# Fitting a nanobody to an acyl carrier protein

A glutamate juts from a helix of the target, an acyl carrier protein from Actinomadura, and points its negative charge toward the arginines of a designed nanobody. Around it lies a surface that mixes other acidic side chains with nonpolar ones.

Target sequence: MDKNHVLSIVTKLIRREAPEITAPIPPAASFEALGVDSMTVMDIVTTVENELGIQIPDDELALLSTVEVLVDLALAELPAERPSTT

Starting nanobody: QVQLVESGGGLVQAEGSLRLSCLVSGDVFSTYAVGWYRQAPGKQREFVARITSSGETLYADSVRGRFTISKDNSKKTLYLQMGSLQPEDTAVYYCRLYSPNGYWGQGTQVTVSS

Predicted structure:
Amino acid sequence: MDKNHVLSIVTKLIRREAPEITAPIPPAASFEALGVDSMTVMDIVTTVENELGIQIPDDELALLSTVEVLVDLALAELPAERPSTT
Amino acid sequence: QVQLVESGGGLVQAEGSLRLSCLVSGDVFSTYAVGWYRQAPGKQREFVARITSSGETLYADSVRGRFTISKDNSKKTLYLQMGSLQPEDTAVYYCRLYSPNGYWGQGTQVTVSS
């Protein structure tokens, strides 16, 4: 799973949790600038964790500011890409 | 194989300055975010600074205004310029590549004396 794929997933989940956002979401956009409150941000994070099967450390989440940061944090928790096992 | 090698740590007096470097092997440097973490004795590792692939920077509140993160894609090197150093900045500093598998460097010791 590469960065563009994770960005696509995160963007889809942001729109699902904040359906009023209809414009393109640039990776550098802050959640504040998108009008997403902290409660909704945490809902988005939880959904990303569940969708990707990852767990982002709480100390990393305290510094979450932009869409790209969430993507980067999620990428760093993914295992190395491997061929499918059996 | 991705390897991260930190350098530039050492002993410095309070209010001093130090610059850390992290050399990242492989062609992945410009693709992923890179950042610095630190771990003081008896404490959990903490975030210091991150620079995204697009060049956006983020700092922990404890270092904002004193530390500057930068990178040079042509040299595959991440930098941390540390100024106004205080004893509480004493830690092992680690670089991190925000790629799958979560690569980390071996760490470089920074010691700030009062």

All structures and outcomes here come from computational assessment of the interface, with nothing measured in the laboratory. Residues are numbered sequentially along each chain rather than by an antibody scheme. Each round makes one mutation in the parent sequence, meaning the best design up to that point.

## 1. What does R96N do in CDR3?

It scores far below the parent sequence and is dropped. The binder's Arg96 forms salt bridges with the target's Glu60 and Glu77, whereas the asparagine variant cannot be placed reliably on the target. Asparagine is shorter and neutral, so it probably lacks both the reach and the charge for this acidic patch.

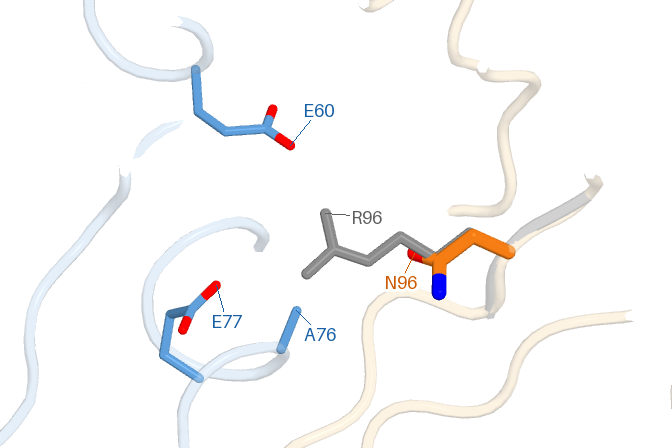
R96N is overlaid on the parent's pose, with the old side chain in gray, the new one in orange, and target residues Glu60, Ala76 and Glu77 in blue. The close-ups each come from a single predicted structure, whose polar contacts are dashed; the text goes by what most predictions agree on, which may be fewer bonds.

## 2. How does Y98L fare in the same loop?

The variant scores level with the parent sequence, which stays in place. Leucine rests against the target's Asp72 and Ala76 as tyrosine does, while the binder's Leu58 shifts from target Leu63 to Val69. A medium-sized nonpolar side chain seems enough to maintain this packing.

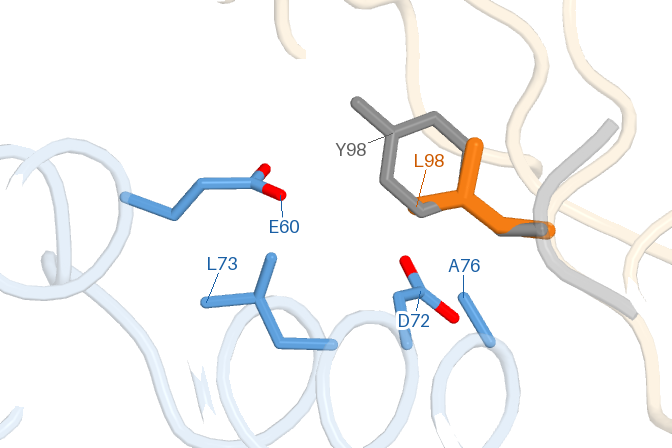
Y98L is shown with target residues Glu60, Asp72, Leu73 and Ala76.

## 3. What follows from Y32W in CDR1?

A much weaker binder is expected, and the mutation is discarded. The binder's Tyr32 lies against target Leu75, but with tryptophan the modelled complex becomes uncertain. The larger double ring may not fit here, although there is no dependable structure to confirm a clash.

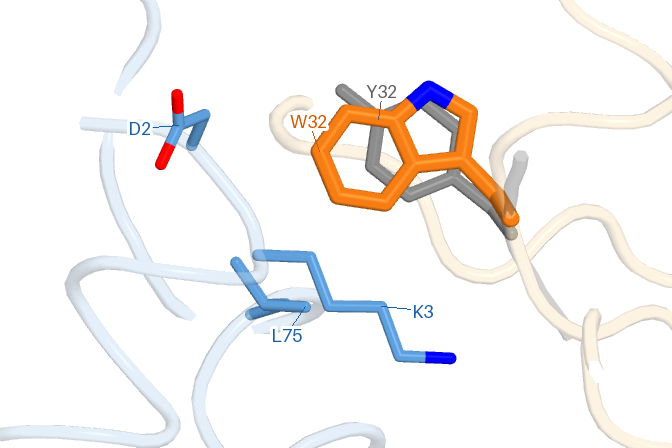
Y32W appears beside target residues Asp2, Lys3 and Leu75.

## 4. And Y32F at that position?

This scores about the same as the parent sequence, so tyrosine stays. Phenylalanine keeps the contact with target Leu75. Taken with the tryptophan result, this suggests that a single aromatic ring suits the space and that the hydroxyl adds little.

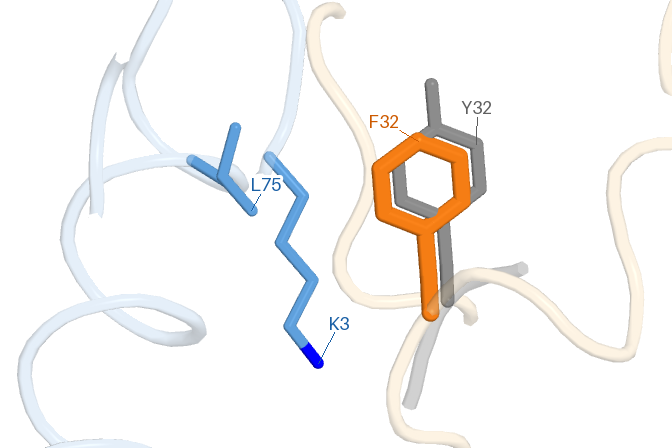
Y32F is drawn with the target's Lys3 and Leu75.

## 5. What is the effect of T31D in CDR1?

Predicted binding is essentially unchanged, and the mutation is not kept. Threonine and aspartate both only graze the target's Lys3. An acid could in principle pair with that lysine, but no salt bridge appears in the model.

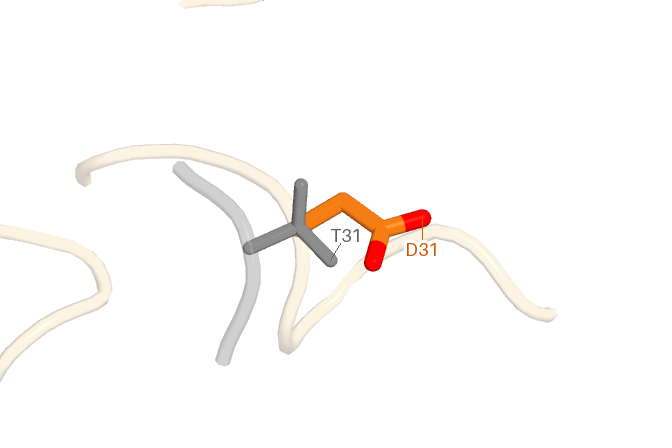
T31D is shown with no target residue near enough to be drawn.

## 6. Where does R96F leave the design?

It scores far below the parent sequence, so CDR3 keeps its arginine. Phenylalanine cannot form the salt bridges to target Glu60 and Glu77, and no trustworthy arrangement of the complex emerges. Since a small polar residue and a large aromatic one both do badly here, positive charge is the likely requirement.

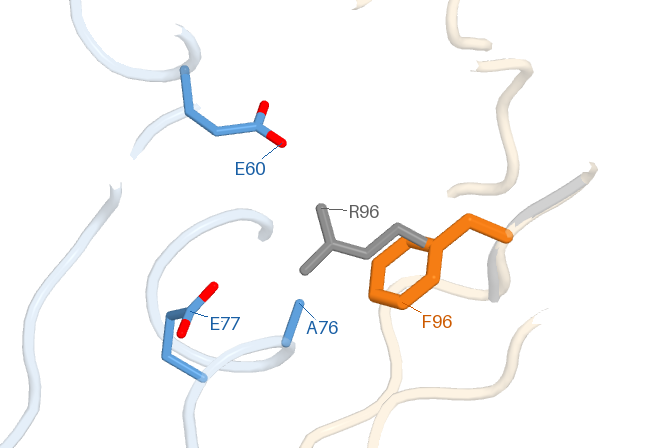
R96F is superimposed on the parent's pose near target residues Glu60, Ala76 and Glu77.

## 7. How does S99M in CDR3 compare?

It scores neither clearly above nor clearly below the parent sequence, and serine remains. Either side chain merely brushes the target's Leu75 and Ala76. Methionine offers more nonpolar surface, but apparently has nowhere to bury it from this position.

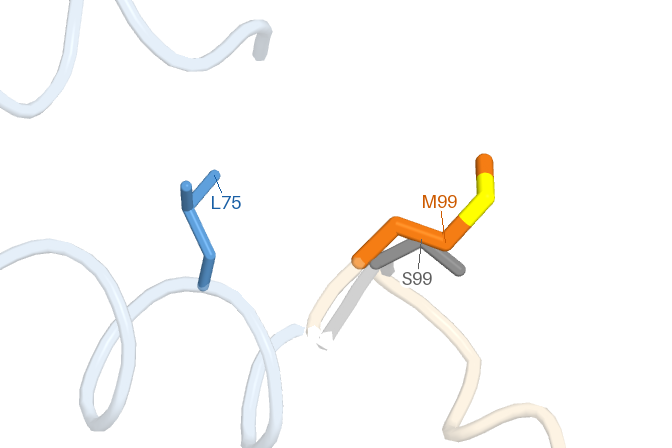
S99M is pictured with target residue Leu75.

## 8. What happens with A33M in CDR1?

The variant is expected to be a much stronger binder and becomes the parent sequence. Alanine touches only the target's Asp72. Methionine packs against Val69 and Leu73 as well, and its backbone forms a hydrogen bond with Asp72. Its long, flexible side chain probably fills a hydrophobic space along the helix that a methyl group leaves empty.

New hydrogen bonds also appear in CDR2, from the binder's Arg50 to the backbone of target Leu63 and from the binder's Thr52 to target Glu68. Some of the gain may therefore come from a closer fit across the interface.

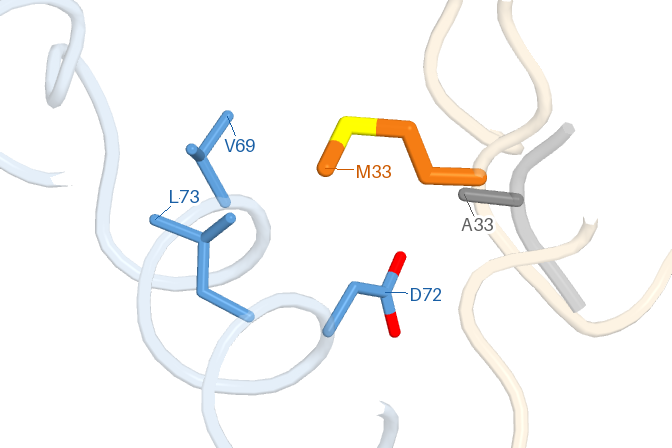
A33M is shown among target residues Val69, Asp72 and Leu73.

## 9. What comes of L58A in CDR2?

It scores on a par with the new parent sequence and is not adopted. The binder's Leu58 leans on target Leu63, while alanine makes no lasting contact. That packing seems to contribute little, perhaps because the binder's framework residue Phe47 also covers Leu63.

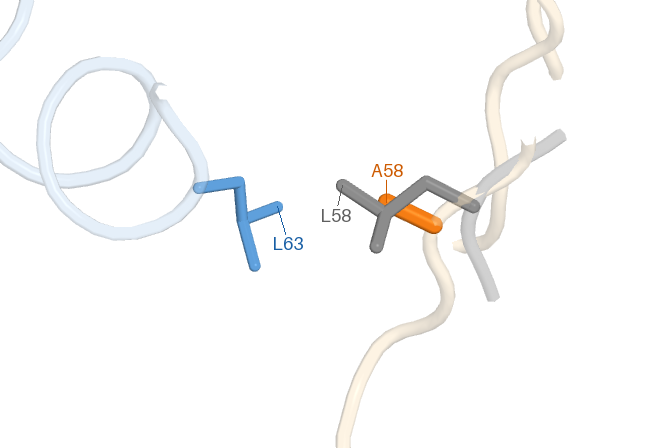
L58A is drawn next to the target's Leu63.

## 10. How does the design respond to T52K in CDR2?

Much weaker binding is predicted, so threonine is retained. The binder's Thr52 sits against target Glu68 and hydrogen-bonds to it, but the lysine variant has no convincing placement. Although lysine complements the glutamate's charge, it may be too long for a spot where a short side chain already reaches its partner.

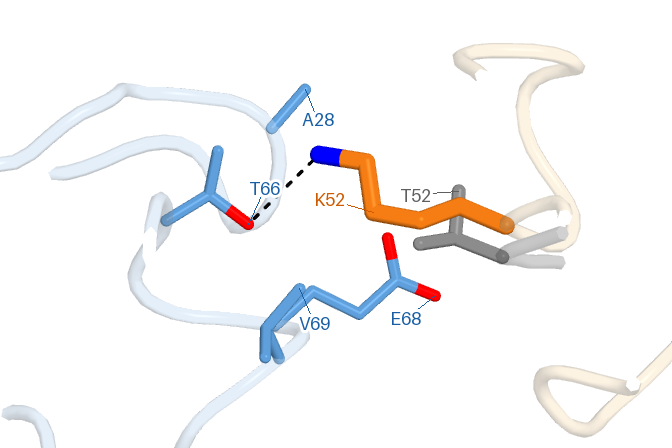
T52K appears with target residues Ala28, Thr66, Glu68 and Val69.

## 11. What about N101L in CDR3?

The variant and the parent sequence score alike, and asparagine stays. Leucine still packs against target Ala80, but the main-chain hydrogen bond to target Leu78 disappears. Either that bond is worth little or the more hydrophobic side chain makes up for it; the contacts do not say which.

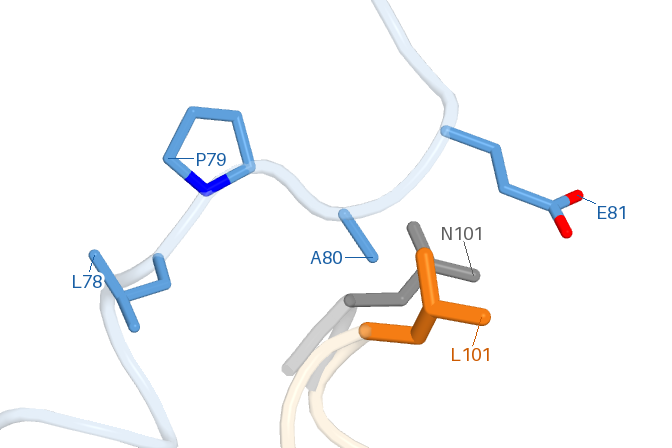
N101L is shown alongside target residues Leu78, Pro79, Ala80 and Glu81.

## 12. How does L58K turn out in CDR2?

No real change in binding is expected, and the parent sequence carries on. Lysine packs against target Leu63 as leucine does, presumably through its hydrocarbon stem, and the binder's Arg50 now packs there too. With alanine also tolerated, position 58 looks undemanding.

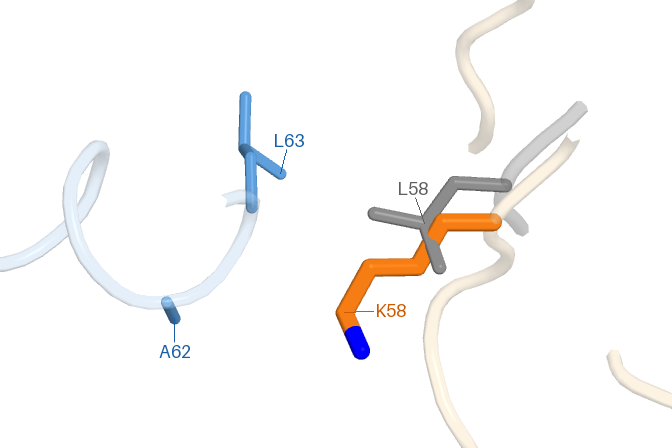
L58K is pictured with the target's Ala62 and Leu63.

## 13. What does S54W do in CDR2?

It scores below the parent sequence and is set aside. The binder's Ser54 hydrogen-bonds to target Glu68, whereas tryptophan lies against Glu68 and nearby Pro27 without that bond. The added packing apparently does not repay the loss of a small hydroxyl partner for the carboxylate.

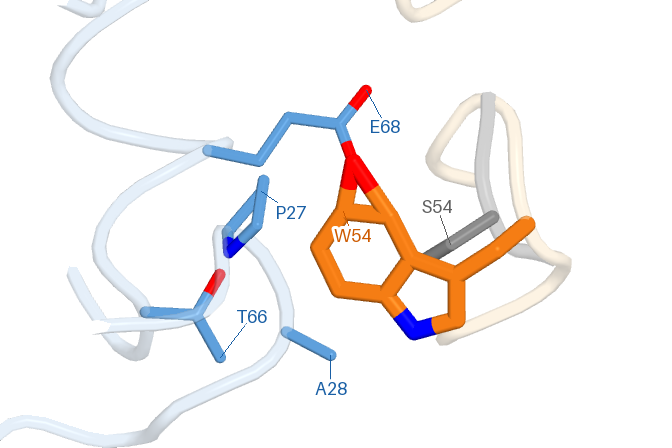
S54W is drawn with target residues Pro27, Ala28, Thr66 and Glu68.

## 14. What is the result of G102M in CDR3?

This variant is expected to be a weaker binder, so glycine remains. Glycine skims target Ala76, and methionine makes only glancing contact with Ala76 and Glu77. Elsewhere, the binder's Arg50 gains packing against target Leu63, but its Arg96 loses the salt bridge to target Glu77. The new bulk may disturb that arginine while offering little of its own.

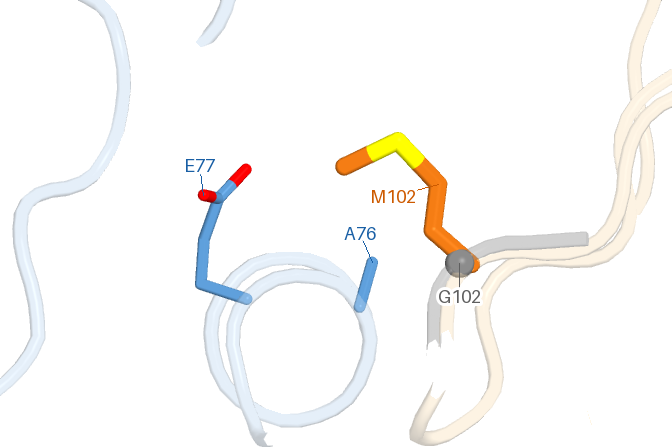
G102M appears near the target's Ala76 and Glu77.

## 15. Where does P100Y in CDR3 land?

It scores below the parent sequence and goes no further. The binder's Pro100 rests on target Leu75 and Leu78. Tyrosine keeps those contacts, reaches target Met1 and Ala80, and hydrogen-bonds to the Met1 backbone, so the contacts alone do not explain the decline. One possibility is that proline's rigid ring holds the loop in a useful shape.

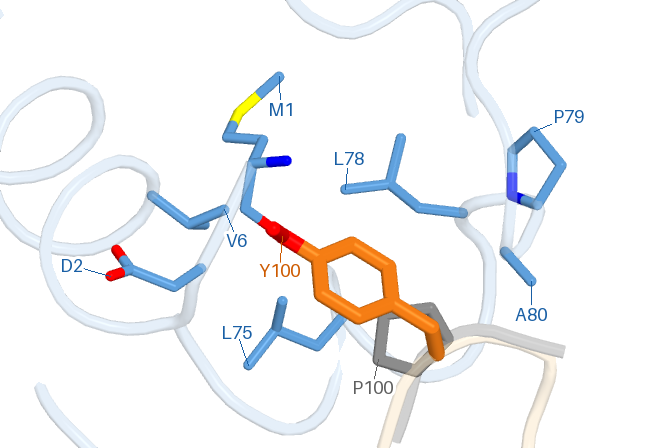
P100Y is shown with target residues including Met1, Leu75, Leu78 and Ala80.

## 16. How does Y98W fare in CDR3?

It scores above the parent sequence and is carried forward. In the parent, the binder's Tyr98 packs against target Asp72, Leu73 and Ala76. Tryptophan keeps these contacts, extends to target Leu63 and Glu60, and hydrogen-bonds to Glu60. Farther along the loop, the binder's Pro100 now meets target Ala80, while its Asn101 touches target Pro79 and hydrogen-bonds to the Ala80 backbone.

Leucine only matched tyrosine here, albeit in an earlier parent sequence. The advantage of tryptophan plausibly lies in a broad ring that spans the site and carries an NH group able to bond with an acid.

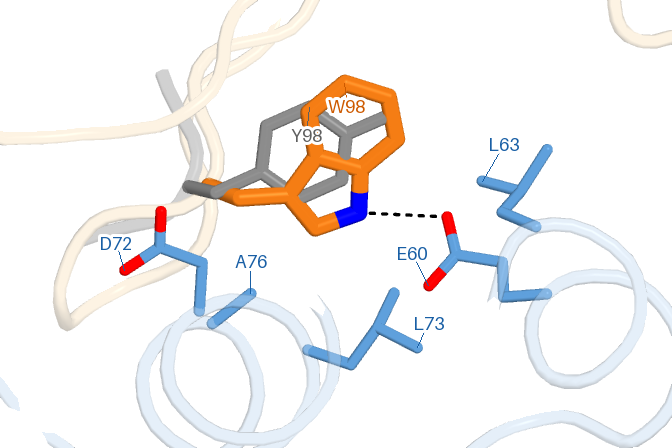
Y98W is drawn among target residues Glu60, Leu63, Asp72, Leu73 and Ala76.

## Which design comes out best?

The nanobody carrying A33M and Y98W scores far above the starting design, and its interface is predicted with confidence.

Final sequence: QVQLVESGGGLVQAEGSLRLSCLVSGDVFSTYMVGWYRQAPGKQREFVARITSSGETLYADSVRGRFTISKDNSKKTLYLQMGSLQPEDTAVYYCRLWSPNGYWGQGTQVTVSS

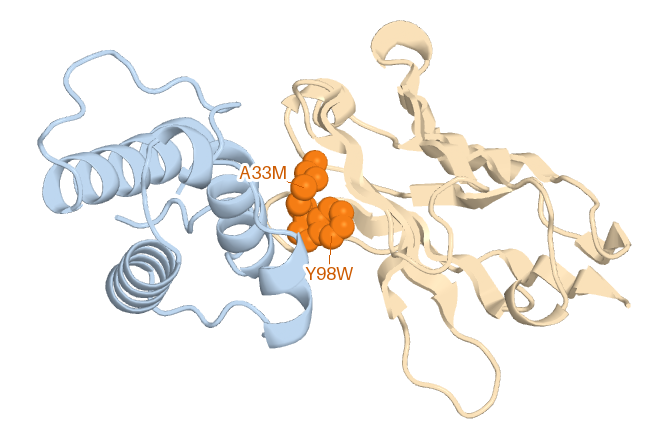
The whole final complex shows the target in pale blue and the binder in pale orange, with the side chains from A33M and Y98W as orange spheres.

## What does this target want from a binder?

The predictions favor a binder that covers the target's nonpolar patches while giving its acids suitable partners. Binder position 33 does best with a long hydrophobic side chain, methionine, reaching target Val69 and Leu73. Position 98 does best with tryptophan, which combines broad packing with a hydrogen bond to target Glu60. Position 96 appears to need a positive side chain, here arginine, facing that same glutamate.

Around this core, the models prefer small hydroxyl side chains at binder positions 52 and 54 for target Glu68, a single aromatic ring at 32 against target Leu75, proline at 100 and glycine at 102. Binder positions 31, 58, 99 and 101 accept the substitutions tried without benefit. The predictions argue against removing the charge at 96, putting a long lysine at 52, or adding bulk at 32, 54, 100 or 102. A larger side chain seems to pay only where it finds room and leaves the neighboring polar contacts and loop shape able to do their work.